# Reading the interface between a minibinder and an Azospirillum HPt domain

The target is an HPt (histidine phosphotransfer) domain-containing protein from Azospirillum, and the sequence here may be just one domain of it. The binding site is mostly helical and mixes hydrophobic, polar and charged side chains.

Target sequence: MSEPQADLLDEEQVSLLLEVLTAEDWDASVAGFTDNGRKTVDRLIAQASAGEPHDRTAHTLKGTALNLGAAALGRLAKELEHAPSADVVAQADHLCDLLERSLAALRTCKPIDV

Starting binder, 79 residues: SLKEDTRAKIKEMLTFILDYQKFEEDTDAYKGATEGLGSGLAKRILAELEAEVDKLQPKYFEYIVEYRKTLKDSLKAKQ

Predicted complex (target, then binder):
């Protein structure tokens, strides 16, 4: 059973951003988040695995996700921000999966601006 | 439908927010990659990067608050 895509994104926020941004701007924003999101998740997991502070990295992931309307990812990042390192490690696979599903959802959204 | 001034503000704030987040993340990655190397050059470069992060941070916090408020207000107006 697969999870519906509707819970990944804040559809109202994404719709508003697609109205504001050109296709070029939207694509650039999603491409930038793809690169930085993957790096941030890798860093978050690495910090937690090493017992290093991870709260600032999780905070960054939360902020970036919520700024583009990746609501589910933002909620998980918020939970992990002040969670023990063991909880972050235990959720590493889920976090990576949620990131990739969120990125895929964002990439299927296109401004109607022709 | 949004007013032209509101669209421009959202684009400006979002662009700055994303650029700042990338720069701050890259600075942290540089710190992690060079920490423990004992390189005087790496320490100096890190100090300059951190100073730039600190310089931009007040505008980042201001824009985060204003961006989120502007989005909320715009979404309510569309109802």
């Amino acid at each position: 059973m697969s999870e519906p895509q509707a819970d990944l994104l804040d559809e109202e926020q994404v719709s508003l951003l697609l109205e504001v941004l050109t296709a070029e701007d939207w694509d650039a924003s999603v491409a930038g988040f793809t690169d930085n999101g993957r790096k941030t998740v890798d860093r978050l997991i690495a910090q937690a695995s090493a017992g290093e502070p991870h709260d600032r990295t999780a905070h960054t992931l939360k902020g970036t996700a919520l700024n583009l309307g990746a609501a589910a990812l933002g909620r998980l990042a918020k939970e992990l921000e002040h969670a023990p390192s063991a909880d972050v490690v235990a959720q590493a696979d889920h976090l990576c999966d949620l990131l990739e599903r969120s990125l895929a959802a964002l990439r299927t959204c296109k401004p109607i601006d022709v | 439908s949004l007013k032209e001034d509101t669209r421009a503000k959202i684009k400006e704030m979002l662009t700055f927010i994303l650029d700042y987040q990338k720069f701050e993340e890259d600075t942290d990655a540089y710190k992690g990659a060079t920490e423990g190397l004992g390189s005087g050059l790496a320490k100096r470069i890190l100090a300059e990067l951190e100073a730039e992060v600190d310089k931009l941070q007040p505008k980042y916090f201001e824009y985060i608050v204003e961006y989120r408020k502007t989005l909320k207000d715009s979404l309510k107006a569309k109802q």

The binder meets the site with two helices. Helix 1 runs from target V20 and L21, past S29 and T64, toward T60 and R43, while helix 2 lies against target N67, Q13, L16 and E19. All structures and binding outcomes here are inferred by computation, not measured. Each variant makes one swap in the current lead, the best design up to that point.

## 1. E25N

In the starting design, E25N is predicted to be strongly favorable to binding. The glutamate, on helix 1, only rests against target T60. Asparagine instead hydrogen-bonds to target N36, T40 and R43, including the N36 backbone, and packs against K39. An amide both donates and accepts hydrogen bonds, which probably suits this polar cluster.

Binder I17 and L18 also settle onto target T64, binder Q21 meets target F33, and binder K22 no longer sits near the like charge of target K39. This variant becomes the current lead.

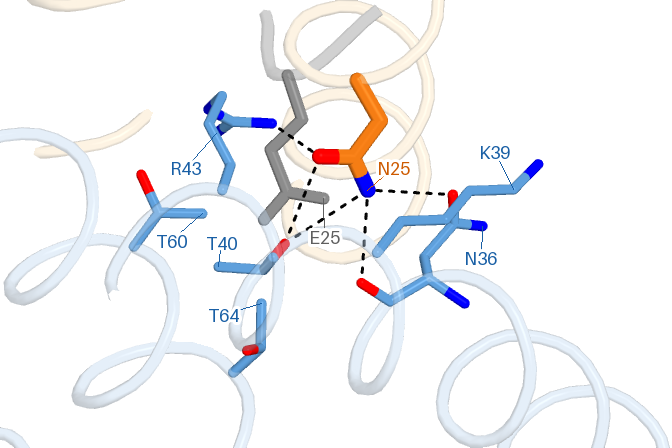
E25N, with the old side chain in gray, the new one in orange, and target N36, K39, T40, R43, T60 and T64 in blue. Dashes in these pictures mark polar contacts in a single prediction; a bond that most other predictions lack is treated as absent in the text.

## 2. Y60T

For Y60T, the computed call is far worse. The tyrosine on helix 2 lies against target H59 and hydrogen-bonds to its backbone. With threonine the binder shifts its pose, leaving this position only grazing target Q13, L17 and N67. Helix 1 gains some contacts but loses packing at target T64, F33 and N36, which suggests that the long aromatic side chain helps seat the whole binder. Y60 stays.

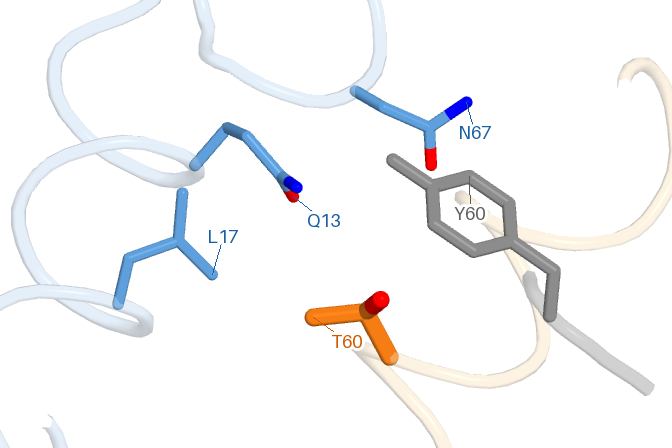
Y60T near target Q13, L17 and N67, with the old binder superposed on the new pose.

## 3. N25W

If the binder takes on N25W, its engagement with the target is expected to be severely impaired. Tryptophan packs against target K39, T40 and R43, but all of the asparagine's hydrogen bonds disappear, and binder I17 and L18 lose target T64. Bulk appears to be a poor substitute for well-placed polar groups here, and the lead keeps N25.

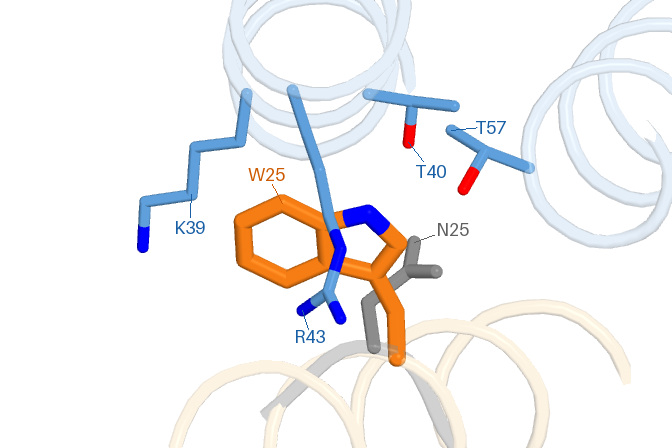
N25W beside target K39, T40, R43 and T57, with the old binder overlaid on the new pose.

## 4. E24M

When E24M enters the current lead, predicted binding declines sharply. Binder E24, on helix 1, forms a salt bridge with target R43 and a hydrogen bond with T60, packing against both. Uncharged methionine merely brushes R43. Binder D28 also loses target R43, and binder D54 loses its salt bridge to target R56, so the glutamate may steady this whole end of the interface. It is retained.

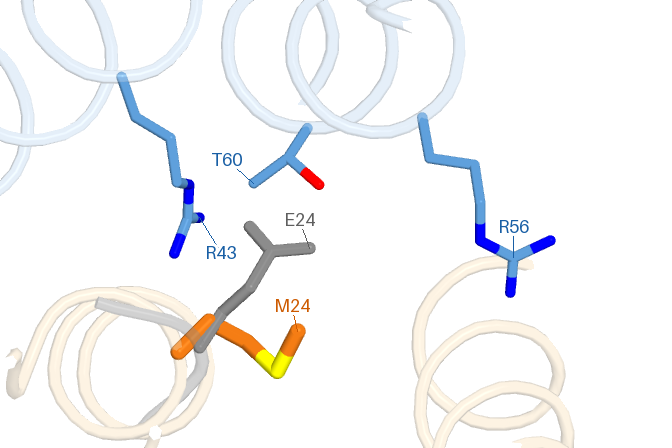
E24M with target R43, R56 and T60.

## 5. Y67R

In the model, Y67R seems unfavorable to binding. On helix 2, arginine keeps the tyrosine's packing against target N67 and the hydrogen bond to its backbone, and even adds a bond to its side chain. However, binder L71 loses contact with target Q13. The rigid ring may support neighboring packing better, though the contacts explain the decline only partly. Y67 stays.

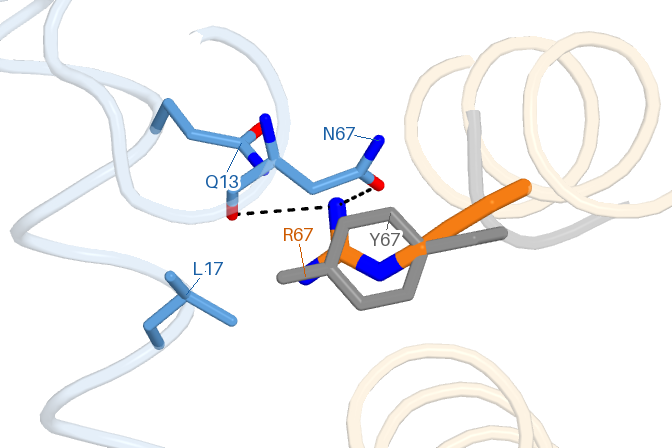
Y67R alongside target Q13, L17 and N67.

## 6. E24D

The prediction for E24D is weaker binding. Aspartate preserves the salt bridge to target R43, and binder D28 gains one too. Being a methylene shorter, though, it gives up the packing against R43 and all contact with target T60, while binder L18, Q21 and Y60 also shed contacts. Alongside the larger loss with methionine, this suggests that both charge and reach matter. The lead keeps E24.

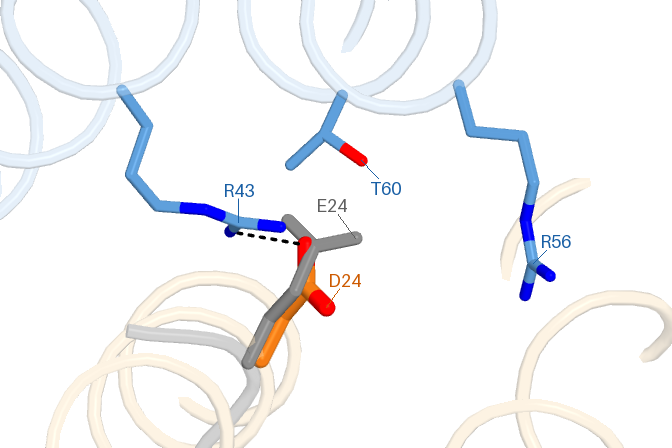
E24D with target R43, R56 and T60.

## 7. L18Y

With L18Y, engagement is expected to be impaired. The leucine, midway along helix 1, fits against target S29, F33 and T64. Tyrosine trades S29 for target L68 and hydrogen-bonds to the T64 backbone, but binder I17 and Q21 lose their packing on target T64 and F33, respectively. The larger ring probably disturbs its neighbors more than the new bond repays, and the swap is dropped.

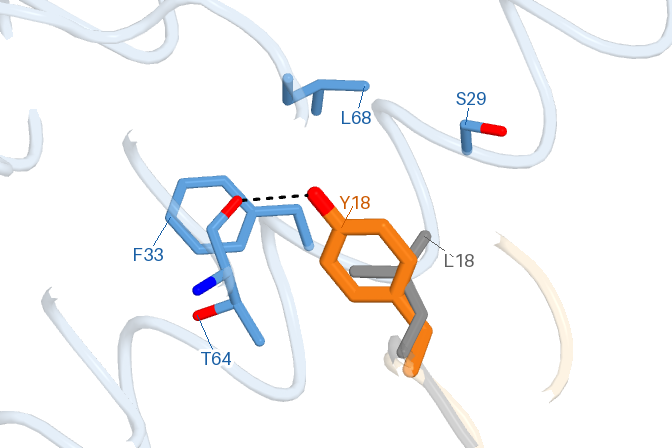
L18Y among target S29, F33, T64 and L68.

## 8. S74Y

When S74Y is introduced, modelled binding improves. The serine, late in helix 2, scarcely reaches target L16. Tyrosine spans the gap, lying against target L16, E19 and V20 and hydrogen-bonding to E19. Covering this partly hydrophobic patch is the likely benefit.

Binder K3, I10 and L14 gain packing as well, while Q21 and K22 lose some and N25 gives up its bond to the side chain of target N36. The current lead now carries E25N/S74Y.

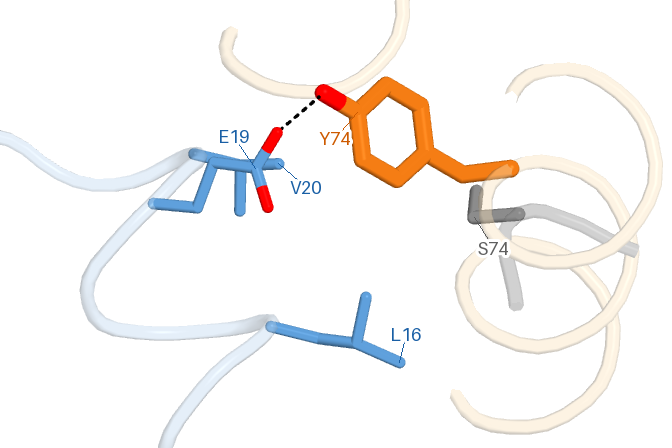
S74Y against target L16, E19 and V20.

## 9. F61D

Placed in the current lead, F61D is computed to favor binding. The phenylalanine on helix 2 leans on target H59, whereas aspartate hydrogen-bonds to it, plausibly a better match for the polar imidazole. Nearby, binder Y60 gains hydrogen bonds to target T64 as binder Q21 loses its own, and the backbone of binder I64 bonds to target N67. These adjustments may share in the gain. The lead becomes E25N/F61D/S74Y.

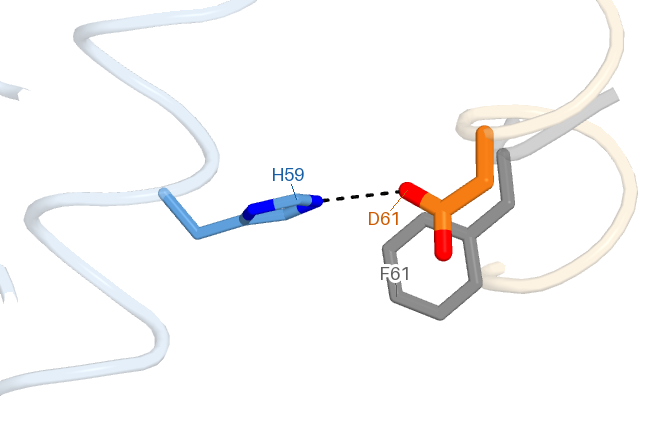
F61D next to target H59.

## 10. G32R

For G32R, the computed call is no real difference. The glycine, toward the end of helix 1, has no consistent contact with the target. Arginine reaches out to form a salt bridge with target E52, but a peripheral ion pair probably earns little in competition with water. The swap is not kept.

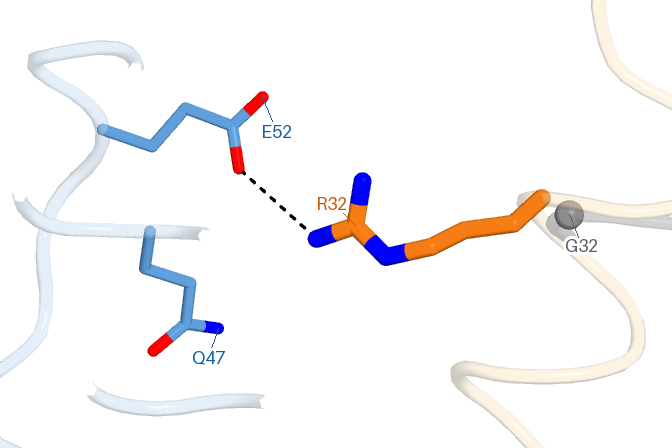
G32R with target Q47 and E52.

## 11. I10V

If the binder takes on I10V, its engagement is predicted to be preserved. The isoleucine on helix 1 packs against target L21, while the shorter valine only skims target L17 and L21. That bit of hydrophobic contact seems dispensable, but with nothing gained the lead retains I10.

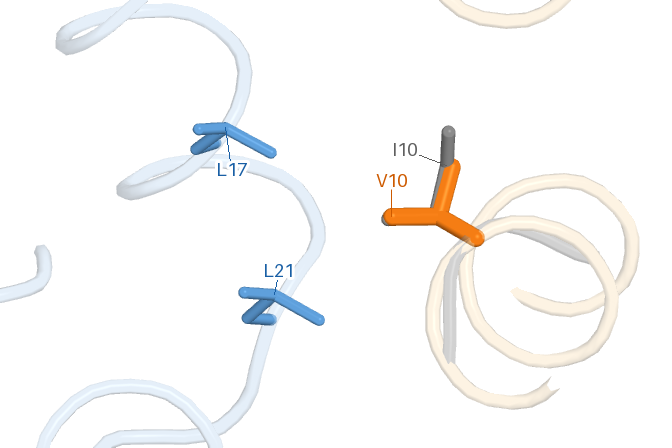
I10V near target L17 and L21.

## 12. N25R

With N25R in the current lead, computed binding falls steeply. Arginine hydrogen-bonds to target N36 but forfeits the bonds to its backbone and to target T40 and R43, and it brings a positive charge close to target K39. Despite some new contacts nearby, binder I10, L14 and L18 lose packing. Repulsion may contribute, but glutamate and tryptophan also fare badly here, so the shared problem is probably the missing compact amide. N25 stays.

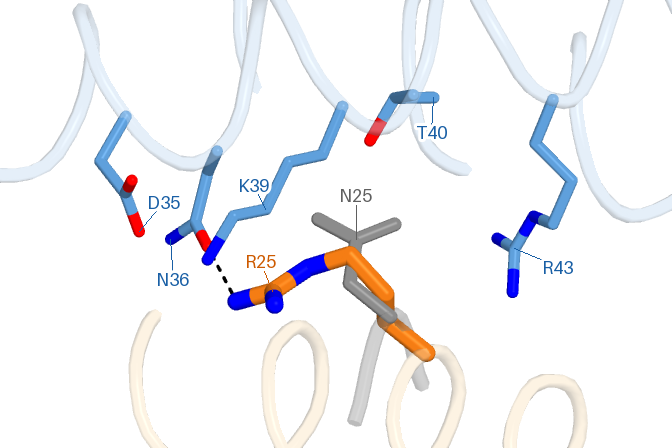
N25R among target D35, N36, K39, T40 and R43.

## 13. D54Y

D54Y seems inconsequential for predicted binding. The aspartate on helix 2 forms a salt bridge with target R56, and tyrosine finds no lasting partner in its place. This ion pair at the rim apparently contributes little. The lead is unchanged.

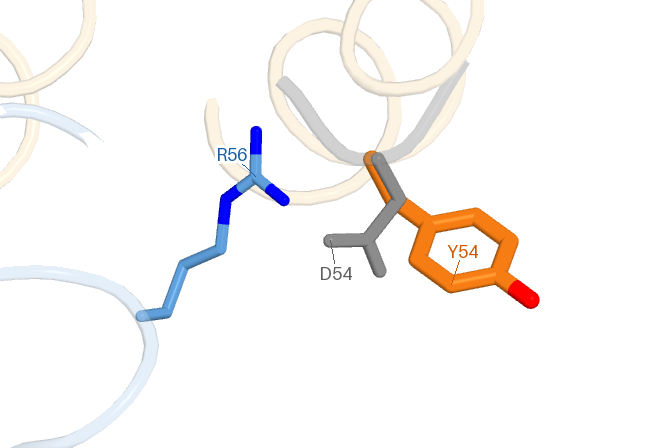
D54Y with target R56.

## 14. I64S

The modelled verdict on I64S is about even. The isoleucine on helix 2 lies against target G63 and N67, with its backbone hydrogen-bonded to N67. Serine gives up those contacts but bonds to N67 through its hydroxyl. Binder Y60 picks up target G63, while binder Q57 loses its bond to target R56. The exchanges may roughly cancel, and I64 remains.

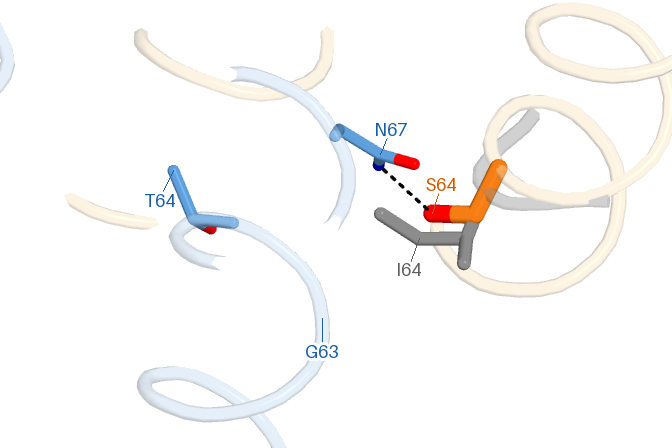
I64S beside target G63, T64 and N67.

## 15. L75I

A binder carrying L75I is expected to engage the target about as well as the current lead. Near the end of helix 2, leucine touches target E12 and L16, while isoleucine keeps only L16. Binder K78 loses packing on target E19, and binder R68 gains a hydrogen bond to target N67. Either aliphatic shape seems adequate, so L75 stays.

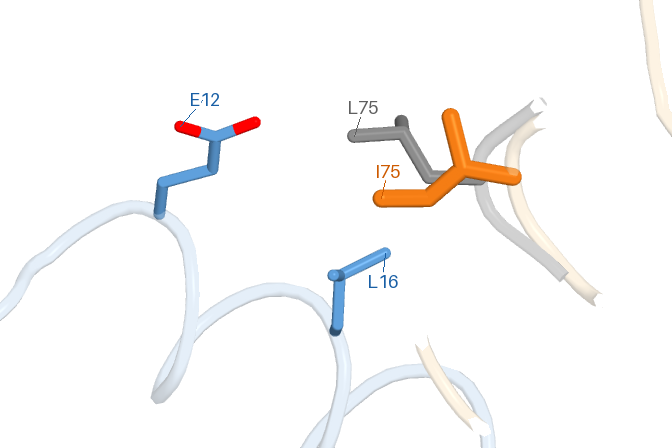
L75I with target E12 and L16.

## 16. Q21E

When Q21E is introduced, predicted binding holds steady. From helix 1, both side chains pack against target N36, T60 and T64 and hydrogen-bond to T40. Glutamate adds a bond to target T64, perhaps offset by the cost of partly burying a charge. The lead keeps Q21.

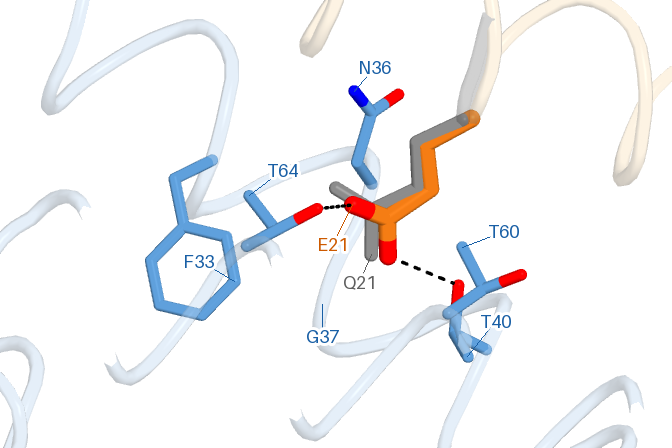
Q21E among target F33, N36, G37, T40, T60 and T64.

## 17. Y20Q

Y20Q appears unfavorable to binding in the model. The tyrosine on helix 1 makes only glancing contact with target R56 and T60, and glutamine makes none that persists, so direct contacts explain little. Binder E24 does lose its packing against target R43, hinting that the ring buttresses this glutamate from one helical turn away. Y20 is retained.

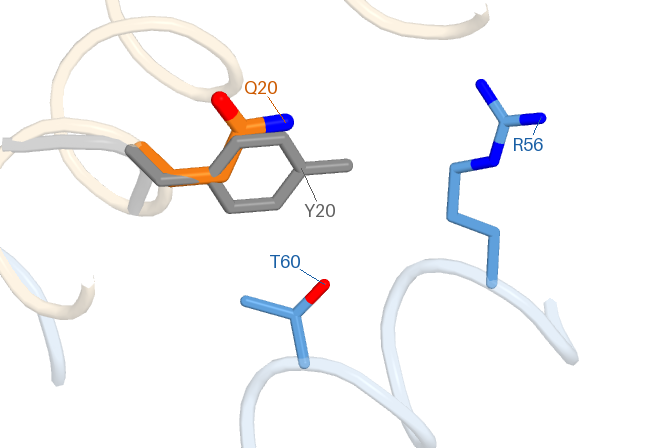
Y20Q near target R56 and T60.

## 18. R68L

For R68L, the prediction is essentially no change. The arginine on helix 2 only grazes target Q13 and N67, while leucine packs against N67. Nonpolar contact with a polar amide probably offers little, and the swap is not carried forward.

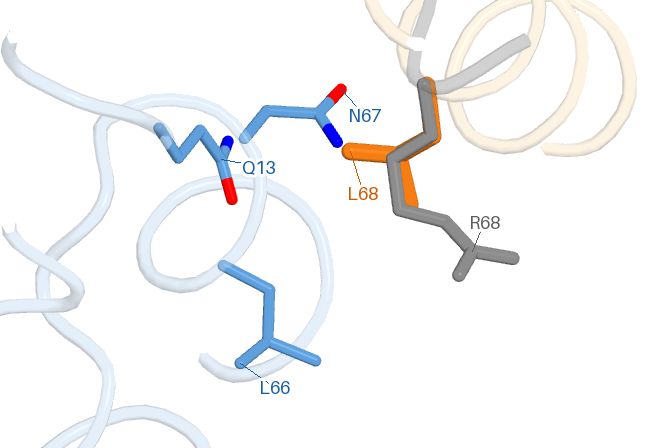
R68L with target Q13, L66 and N67.

## The best design and what the target wants

The best design overall is E25N/F61D/S74Y. It is predicted to bind far better than the start, with a confidently modelled interface.

Final sequence: SLKEDTRAKIKEMLTFILDYQKFENDTDAYKGATEGLGSGLAKRILAELEAEVDKLQPKYDEYIVEYRKTLKDYLKAKQ

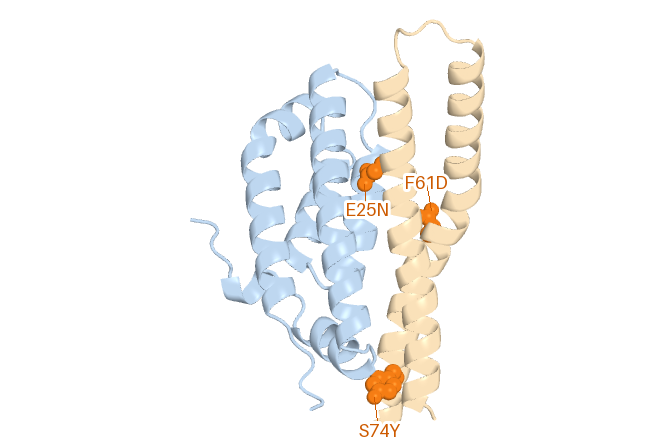
The final complex, with the target in pale blue, the binder in pale orange and the E25N/F61D/S74Y side chains as orange spheres.

On helix 1, the predictions favor precisely sized polar groups: asparagine at binder position 25 for target N36, T40 and R43, and glutamate at 24 to span target R43 and T60. They also prefer leucine at binder position 18, against target S29 and F33, and tyrosine at 20, possibly as a support for E24.

On helix 2, they favor tyrosines at binder position 60, against target T60 and T64 in the final complex, at 67, against target L17 and N67, and at 74, over target L16, E19 and V20. Aspartate is preferred to phenylalanine at binder position 61, facing target H59.

The swaps tried at binder positions 10, 21, 32, 54, 64, 68 and 75 leave predicted binding about level, so peripheral salt bridges and small packing changes look like weak levers. The predictions argue most strongly against a bulky or charged residue at 25, loss of the carboxylate at 24, and a small side chain in place of Y60.